# Designing a minibinder for 3-deoxy-manno-octulosonate cytidylyltransferase

The binder covers an exposed strand edge and the neighbouring helices of bacterial 3-deoxy-manno-octulosonate cytidylyltransferase, a largely hydrophobic surface bordered by charged residues. The 64-residue starting design pairs its first strand with that edge and lays its helix alongside. All structures and outcomes here are computed, and none has been measured.

Target sequence: MTSSSHERASDRVAEAMIIIEEKTGVKIEIVVLIQGDEPMVTPEMIKAAIQPLLEEKDVTVSNLMADIGSDEEFEDPNEIKVIVNNHNSAMYFSREPIPSRKKYNGTAFPMKKQVCIIPFTRQCLLDYTALEPTPLEVIESIDMLRFLEHGKQVKMVHTDHQTVAVDTKADLRQVEALIKDDPLLRKYQDD

Starting design: MVIFIVMEADDEETDEEAIEEAAEILRKVARALKREAEEDGYDVDLVYEMEGNRLTADLNINER

A model of the two together, with the target as the first chain:
């Protein structure tokens, strides 16, 4: 357990990274933070999230995003809504439903949410911990706002894999129980 | 390349079921990533660690 209940997950992960490097003597190059919220995590999501860091030298942090499927989800303050520019760089994150629909009469309306899979380069994560918590980060309780408030690009990556939370939780627990109780399946899952 | 995957279970919970669920998710994902890299011609050393509500997978991916 990290020493502070007020630390953001990113701060705790940076501590864990340094501790692991000291234990192993091997420098970590990419850190992928997965927060324990929905949706389900797949290998495809991890690969997609990492890809911009590998292909675009200027991208040092990325974050998955997904479409929101209902007004209920869009208005839920536990879902973090994100607005992106034409290059899929985040413009803002909020627990409020953004953008506003009050003046909009069209049919194409972007409702997008953060999916809590966030790869960092090593240096980007260390830079994060060196920054003080920022006002909007604190007000919204959203880690990524520390980057945006400092003018740092956060590249968003769209994913379709987020939409099955309720049924997938039941399915996942059922599969996990079967895997834990079947030694043969565990062998095939180990290297 | 060394990729460090970190998953934290819900900060407000010490629920062992939630921690075990997160651990299984991370194991599945990490094993799949290792397998795919090996199919692409890399050697991968994969190490899991669990400490409280934090689960980690360290993938050390090397050319053969």

Each candidate makes replacements in the current lead, the best binder so far, and is compared with it. The starting design is the first lead.

## 1. F4V/E49L

Binder Phe4 nestles among target Ala16, Met17, Ile20 and Ile28, and binder Glu49 forms a salt bridge with target Lys23. What happens with valine and leucine in their places?

Prediction: The pair is severely damaging. The binder shifts, Val4 keeps its backbone hydrogen bonds but packs only against target Ile28, and the salt bridge disappears. Valine probably underfills the pocket, though the two effects are not separated.

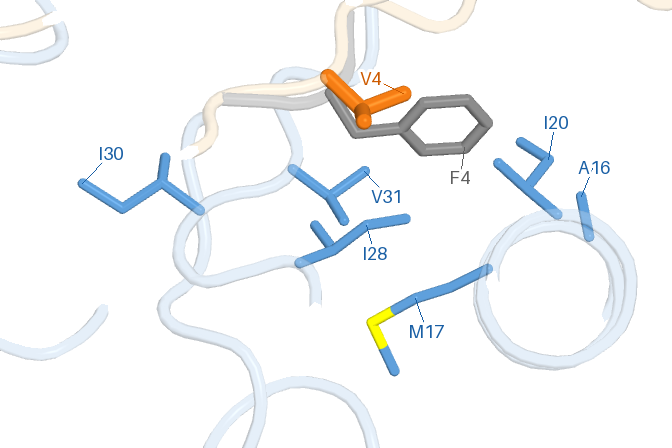
F4V beside target Ala16, Met17, Ile20 and Ile28, with the old side chain gray, the new one orange and target residues blue. These views use one predicted model apiece and draw its polar contacts as dashes; a bond that most other predictions lack is treated as absent in the text.

## 2. M1L/E8Y/E21R

Binder Met1 touches target Ile30 and Leu54. Binder Glu8 pairs with target Arg12, while binder Glu21 rests on target Leu172 near the like-charged Glu176. How do these replacements fare?

Prediction: They are tolerated, with no real gain, and the lead stays. Leu1 touches target Glu29 and Arg21 has no lasting partner. Tyr8 keeps the backbone bonds and lies against target Arg12, Val13 and Leu33, perhaps making up for the lost salt bridge.

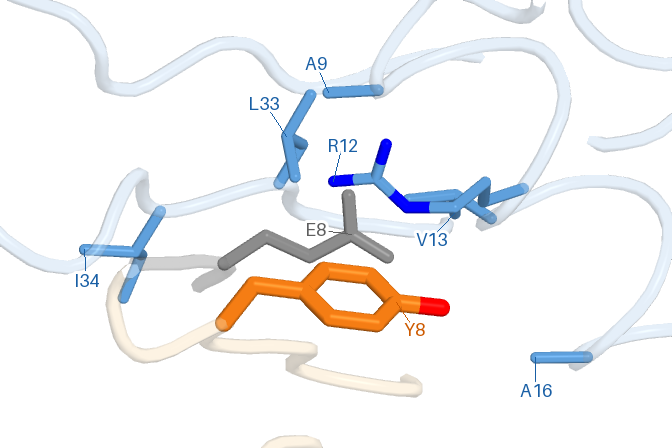
E8Y with target Ala9, Arg12, Val13 and Leu33.

## 3. F4W/E38N/R54E

Binder Phe4 occupies the hydrophobic pocket, Arg54 leans on target Ala16, and binder Glu38 has no stable contact. What follows from changing all three?

Prediction: Affinity is predicted to be far lower, and the binder cannot be placed reliably. Tryptophan may be too bulky for the pocket, but the other replacements could contribute.

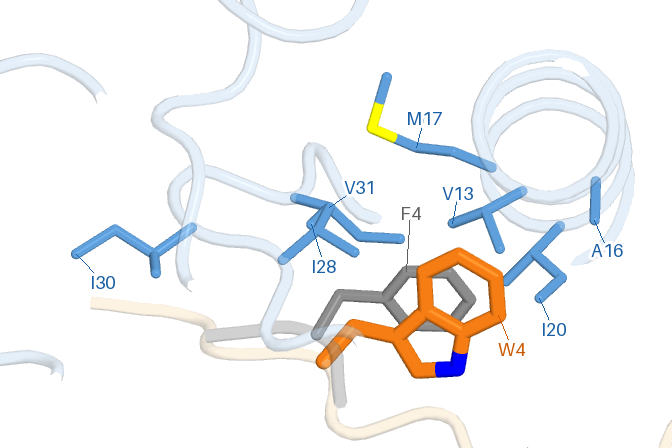
F4W with target Ala16, Met17, Ile20 and Ile28.

## 4. E20M/E21Y/L33R

In the binder helix, Glu20 has no lasting partner, Glu21 touches target Leu172, and Leu33 sits against target Pro43, Ile46 and Lys47. What does this set do?

Prediction: It is heavily damaging, leaving no dependable binding arrangement. The likeliest cause is Arg33, which would bring positive charge to a hydrophobic patch beside a lysine, although it is not tested alone.

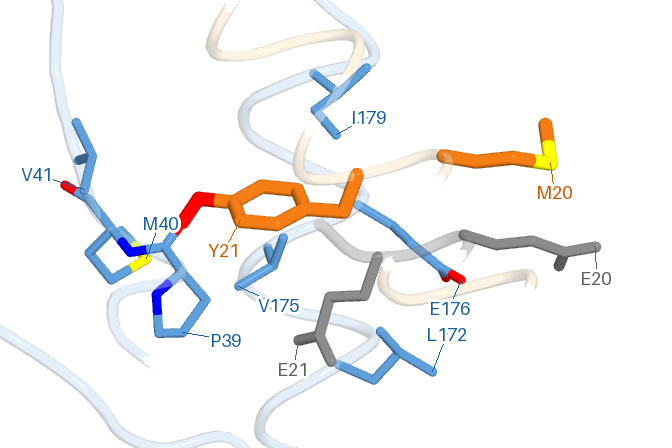
E21Y and E20M with target Pro39, Leu172, Val175 and Glu176.

## 5. E8P/E21R

Besides its salt bridge, binder Glu8 makes backbone hydrogen bonds with target Ile34 and Gly36. Binder Glu21 lies on target Leu172. How do proline and arginine compare?

Prediction: Predicted affinity falls steeply, and the binder's position becomes uncertain. E21R is tolerated within candidate 2, which points to proline. It has no backbone NH to donate and probably disrupts the strand pairing.

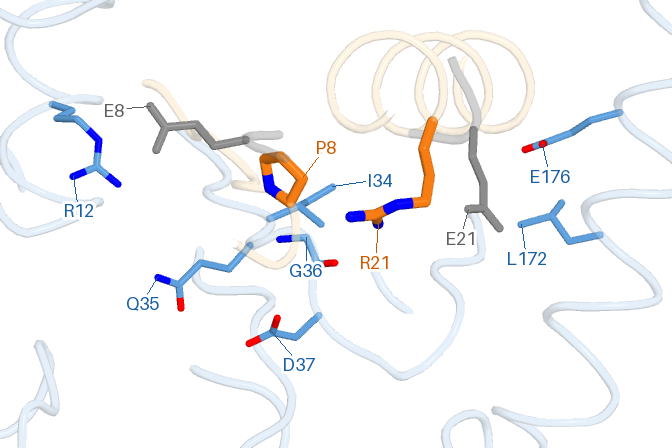
E21R and E8P, laid onto the earlier design's pose, with target Arg12, Ile34, Gly36 and Leu172.

## 6. F4L/K28R

Binder Phe4 contacts target Ala16, Met17, Ile20 and Ile28, while binder Lys28 holds nothing consistently. What do leucine and arginine bring?

Prediction: The pair is advantageous, and F4L/K28R is carried forward as the current lead. Leu4 keeps target Met17, Ile20 and Ile28 and exchanges Ala16 for Val31. Arg28 hydrogen-bonds to the backbone of target Val41, and binder Thr56 meets target Ile20. Leucine may fit the pocket more comfortably than a rigid ring, though either replacement could be responsible.

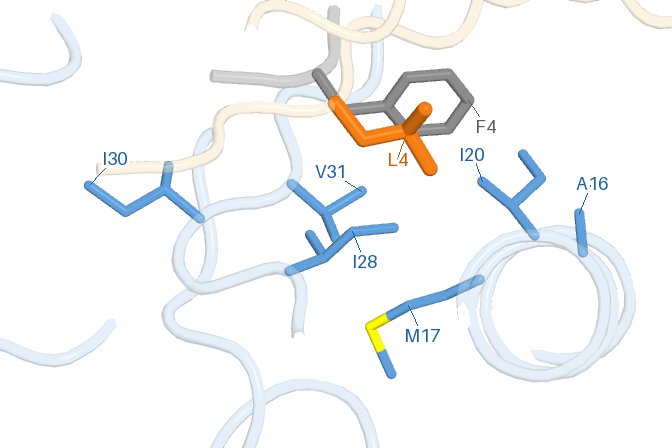
F4L with target Met17, Ile20, Ile28 and Val31.

## 7. R28D/R35N

Binder Arg28 bonds to the backbone of target Val41, and binder Arg35 forms a salt bridge with target Asp191. What is the effect of replacing both?

Prediction: Predicted affinity hardly moves, and the lead is kept. Neither new residue holds the target, so both arginine contacts appear dispensable. This suggests that Leu4 supplies most of the preceding gain.

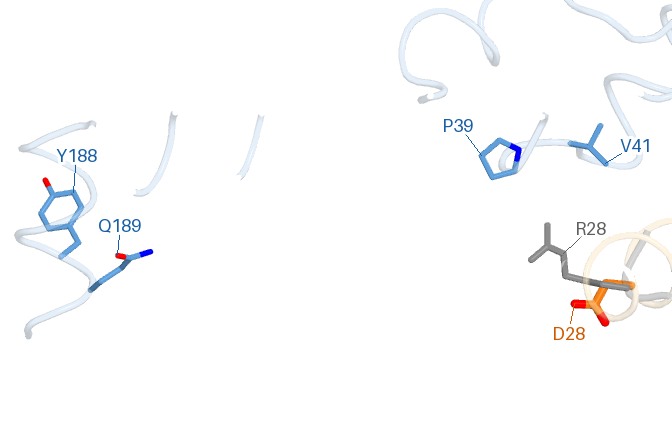
R28D with target Pro39, Val41, Tyr188 and Gln189.

## 8. E8M/V29N/R54M

In the current lead, Glu8 pairs with target Arg12, Val29 touches target Val41, Thr42 and Pro43, and Arg54 rests on target Ala16. How does this combination fare?

Prediction: Predicted affinity is higher, and all three replacements enter the current lead. Met8 gives up the salt bridge but touches target Ala9 and makes backbone bonds with Ile34 and Gly36. Asn29 keeps valine's contacts, reaches target Ile46 and hydrogen-bonds to the Val41 backbone. Met54 spreads over target Arg12, Val13 and Ala16.

Nearby, binder Ile5 gains target Ile46, binder Val6 gains target Leu33, and binder Glu51 forms a backbone hydrogen bond with target Arg12, while binder Thr56 loses its contact. Broader packing and one less positive charge near Arg12 plausibly help, but no replacement can be credited alone.

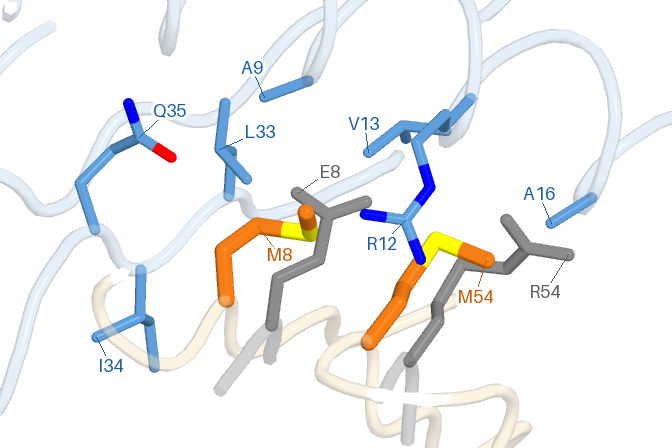
E8M and R54M with target Ala9, Arg12, Val13 and Ala16.

## 9. M1L/E13R

Binder Met1 now touches target Glu29 and Leu54, and binder Glu13, in a loop, has no regular partner. Do these replacements matter?

Prediction: Both are tolerated, leaving the lead as it is. Leu1 keeps methionine's contacts and Arg13 adds none, which fits the unchanged result.

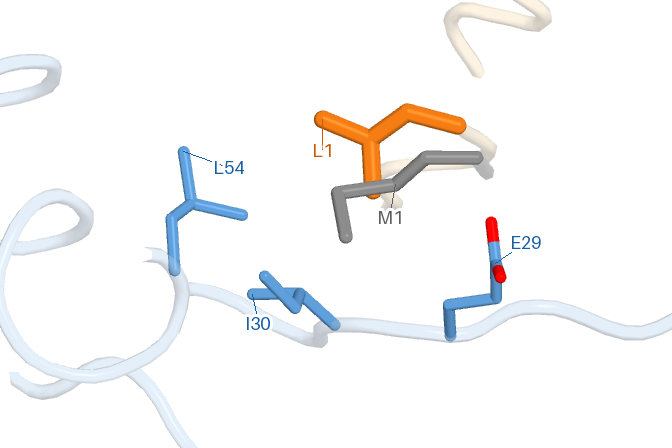
M1L with target Glu29, Ile30 and Leu54.

## 10. E13R/E39R

Neither Glu13 in the binder's loop nor Glu39 in its helix holds the target. What does reversing both charges do?

Prediction: The change is neutral and is not kept. Neither arginine finds a partner, so added positive charge here seems to offer little.

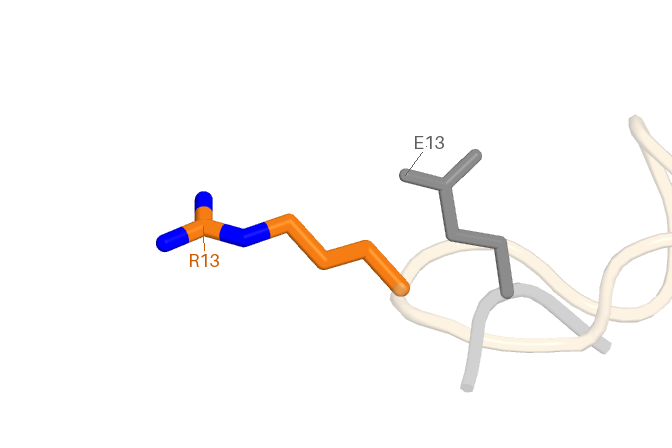
E13R, with the old binder laid onto the new pose and no target residue close enough to draw.

## 11. E13R/E24R

Binder Glu24, also in the helix, lacks a lasting contact, as does Glu13. How does this pair of reversals compare?

Prediction: Predicted affinity stays level, and the lead remains. Arg24 only grazes target Glu176, probably too loosely to help. Arg13 stays free, and binder Ile5 loses target Ile46.

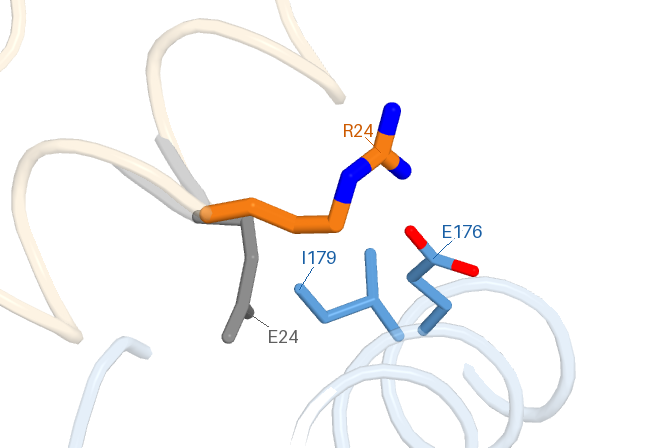
E24R with target Glu176 and Ile179, the old binder laid onto the new pose.

## 12. M1L/D58T

Binder Met1 contacts target Glu29 and Leu54, while binder Asp58 just brushes target Ile20 and Thr24. What changes with leucine and threonine?

Prediction: The candidate is tolerated but does not displace the lead. Leu1 retains only target Glu29, Thr58 skims target Ile20, and binder Ile5 lets go of target Ile46. These contacts appear marginal.

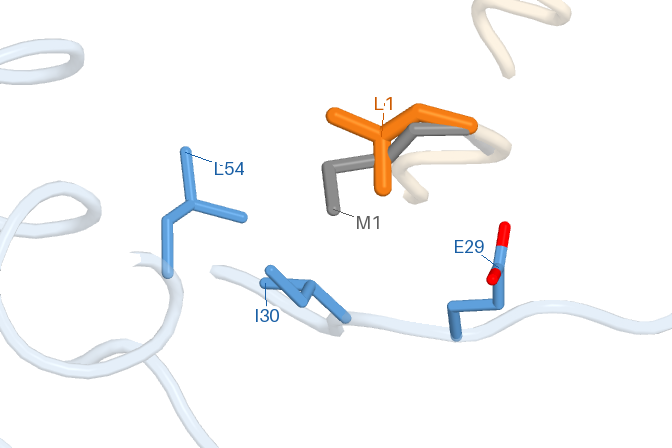
M1L with target Glu29, Ile30 and Leu54.

## 13. E13R/E49G

Binder Glu13 is unpartnered, and binder Glu49 forms the salt bridge with target Lys23. What do arginine and glycine do here?

Prediction: Affinity is expected to be much the same, so the lead stands. The salt bridge goes, as does the contact between binder Ile5 and target Ile46. Arg13 brushes target Leu172, and binder Thr56 regains target Ile20. The bridge looks expendable, making Val4 the likelier cause of the loss in candidate 1.

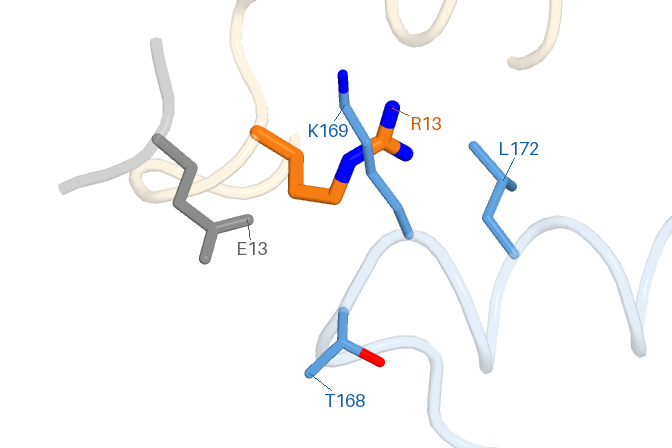
E13R with target Thr168, Lys169 and Leu172.

## 14. L4A/V6I/M7Q

Along the binder's first strand, Leu4 fills the pocket, Val6 touches target Val13 and Leu33, and Met7 lies on target Ile34. How does this version of the strand fare?

Prediction: It is damaging and is set aside. Ala4 keeps its backbone bonds but, like valine earlier, packs only on target Ile28. Ile6 touches target Val13 and Val31, while Gln7 keeps target Ile34 and bonds to the Gly36 backbone. Binder Glu51 leaves target Arg12 and takes over Lys23 from binder Glu49. An underfilled pocket is the probable cost, though it is not isolated.

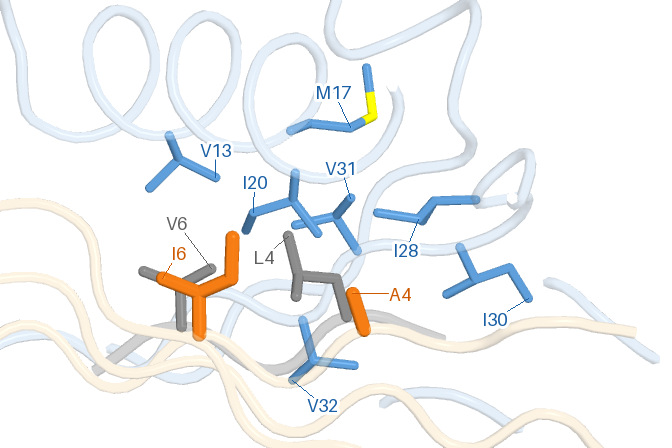
L4A and V6I with target Val13, Met17, Ile20, Ile28 and Val31.

## 15. E12R/R31E

Binder Glu12 in the loop and Arg31 in the helix have no persistent target contacts. What comes of swapping their charges?

Prediction: The swap is tolerated without benefit, and the lead is unchanged. Both positions remain unengaged, which probably explains it. Binder Ile5 again loses target Ile46 at no evident cost.

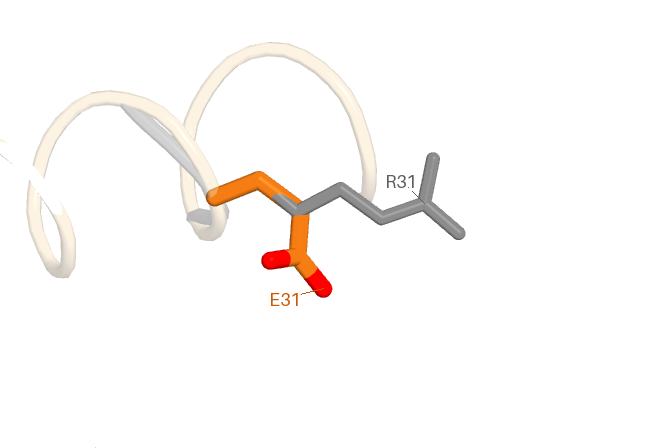
R31E, with the old binder laid onto the new pose and no target residue near enough to draw.

## 16. I5A/V6W

Binder Ile5 touches target Val32 and Ile46. Binder Val6 packs against target Val13 and Leu33 and makes backbone bonds with Val32 and Ile34. What happens when one shrinks and the other grows?

Prediction: Predicted affinity is lower, and the lead holds. The strand slips out of register, with Ala5 taking the backbone bonds that Val6 made and Trp6 moving to target Ile34, Gly36 and Glu38. Binder Met1 now pairs with the backbone of target Lys27. Tryptophan probably cannot fit valine's space, and alanine may offer too little packing to resist the slide.

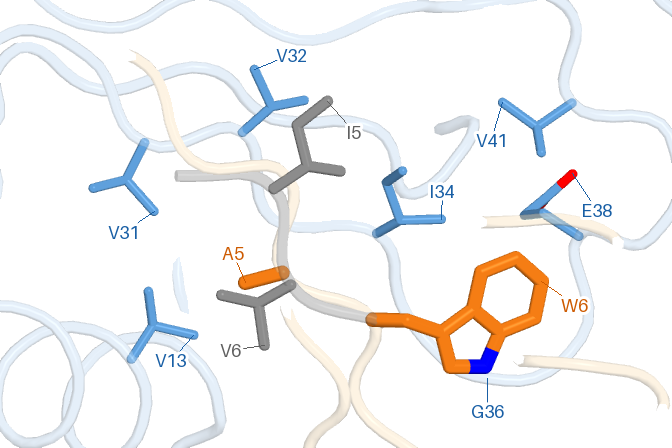
V6W and I5A with target Val13, Val32, Ile34, Gly36 and Glu38, the old binder laid onto the new pose.

## 17. N29S/E51S/M54P

Binder Asn29 bonds to the target Val41 backbone and packs against Val41, Thr42, Pro43 and Ile46. Binder Glu51 has a backbone bond with target Arg12, and binder Met54 covers target Arg12, Val13 and Ala16. How do two serines and a proline compare?

Prediction: Together they are strongly damaging and are dropped. The binder shifts, Ser29 keeps the hydrogen bond without the packing, and Ser51 and Pro54 lose hold of the target. Binder Ala32 also leaves target Pro43. Lost packing on both flanks is a likely cause, and proline may distort the binder's third strand.

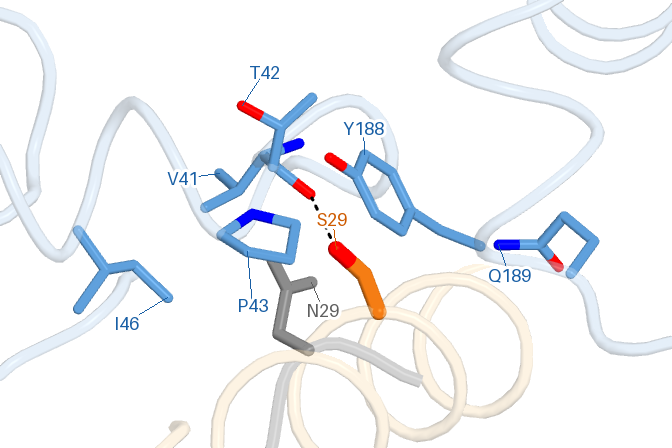
N29S with target Val41, Thr42, Pro43 and Ile46.

## 18. D11P/E13R

Binder loop residues Asp11 and Glu13 have no regular target partners. What do proline and arginine do in this loop?

Prediction: They are tolerated, and the lead is retained. Pro11 stays clear of the target, while Arg13 forms a salt bridge with target Asp37 and touches Asp167. The contacts do not explain why this brings no gain.

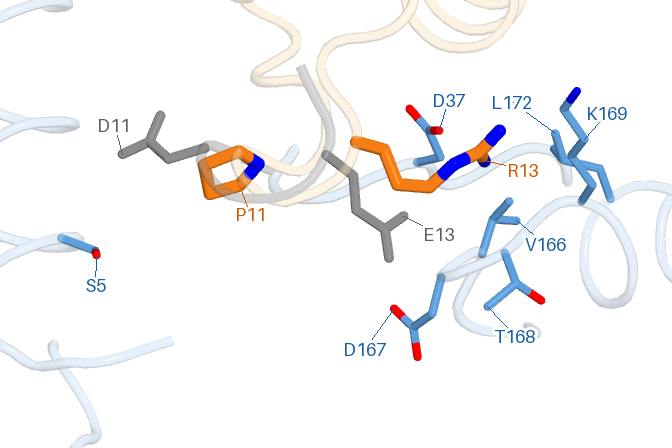
E13R and D11P with target Asp37, Asp167, Lys169 and Leu172.

## The best design

Candidate 8 is the best overall. It carries F4L/E8M/K28R/V29N/R54M, has a confidently modelled interface and is predicted to bind far better than the starting design.

Final design: MVILIVMMADDEETDEEAIEEAAEILRRNARALKREAEEDGYDVDLVYEMEGNMLTADLNINER

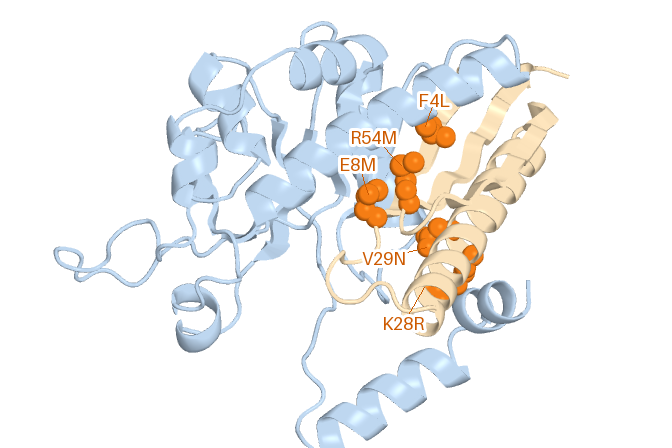
The whole final complex, with the target pale blue, the binder pale orange and side chains that differ from the start as orange spheres.

## What this target wants

The predictions favor a binder strand held in register by backbone bonds from positions 2, 4, 6 and 8 to the target edge between Glu29 and Gly36. Position 4 suits a medium hydrophobic side chain, with leucine the best tried against target Met17, Ile20, Ile28 and Val31. Isoleucine at 5 and compact valine at 6 supply the neighbouring packing.

On one flank, the favored design sets methionines at 8 and 54 against the target helix running from Ala9 to Ala16. On the other, binder Asn29 combines packing with a hydrogen bond to target Val41, while binder Ala32 and Leu33 cover the patch around target Pro43.

The modelled losses, all from combined replacements, argue against alanine, valine or tryptophan at 4, alanine at 5 with tryptophan at 6, proline at 8 or 54, and arginine at 33. Peripheral salt bridges and charge reversals make little predicted difference, so strand pairing and well-sized hydrophobic side chains come first.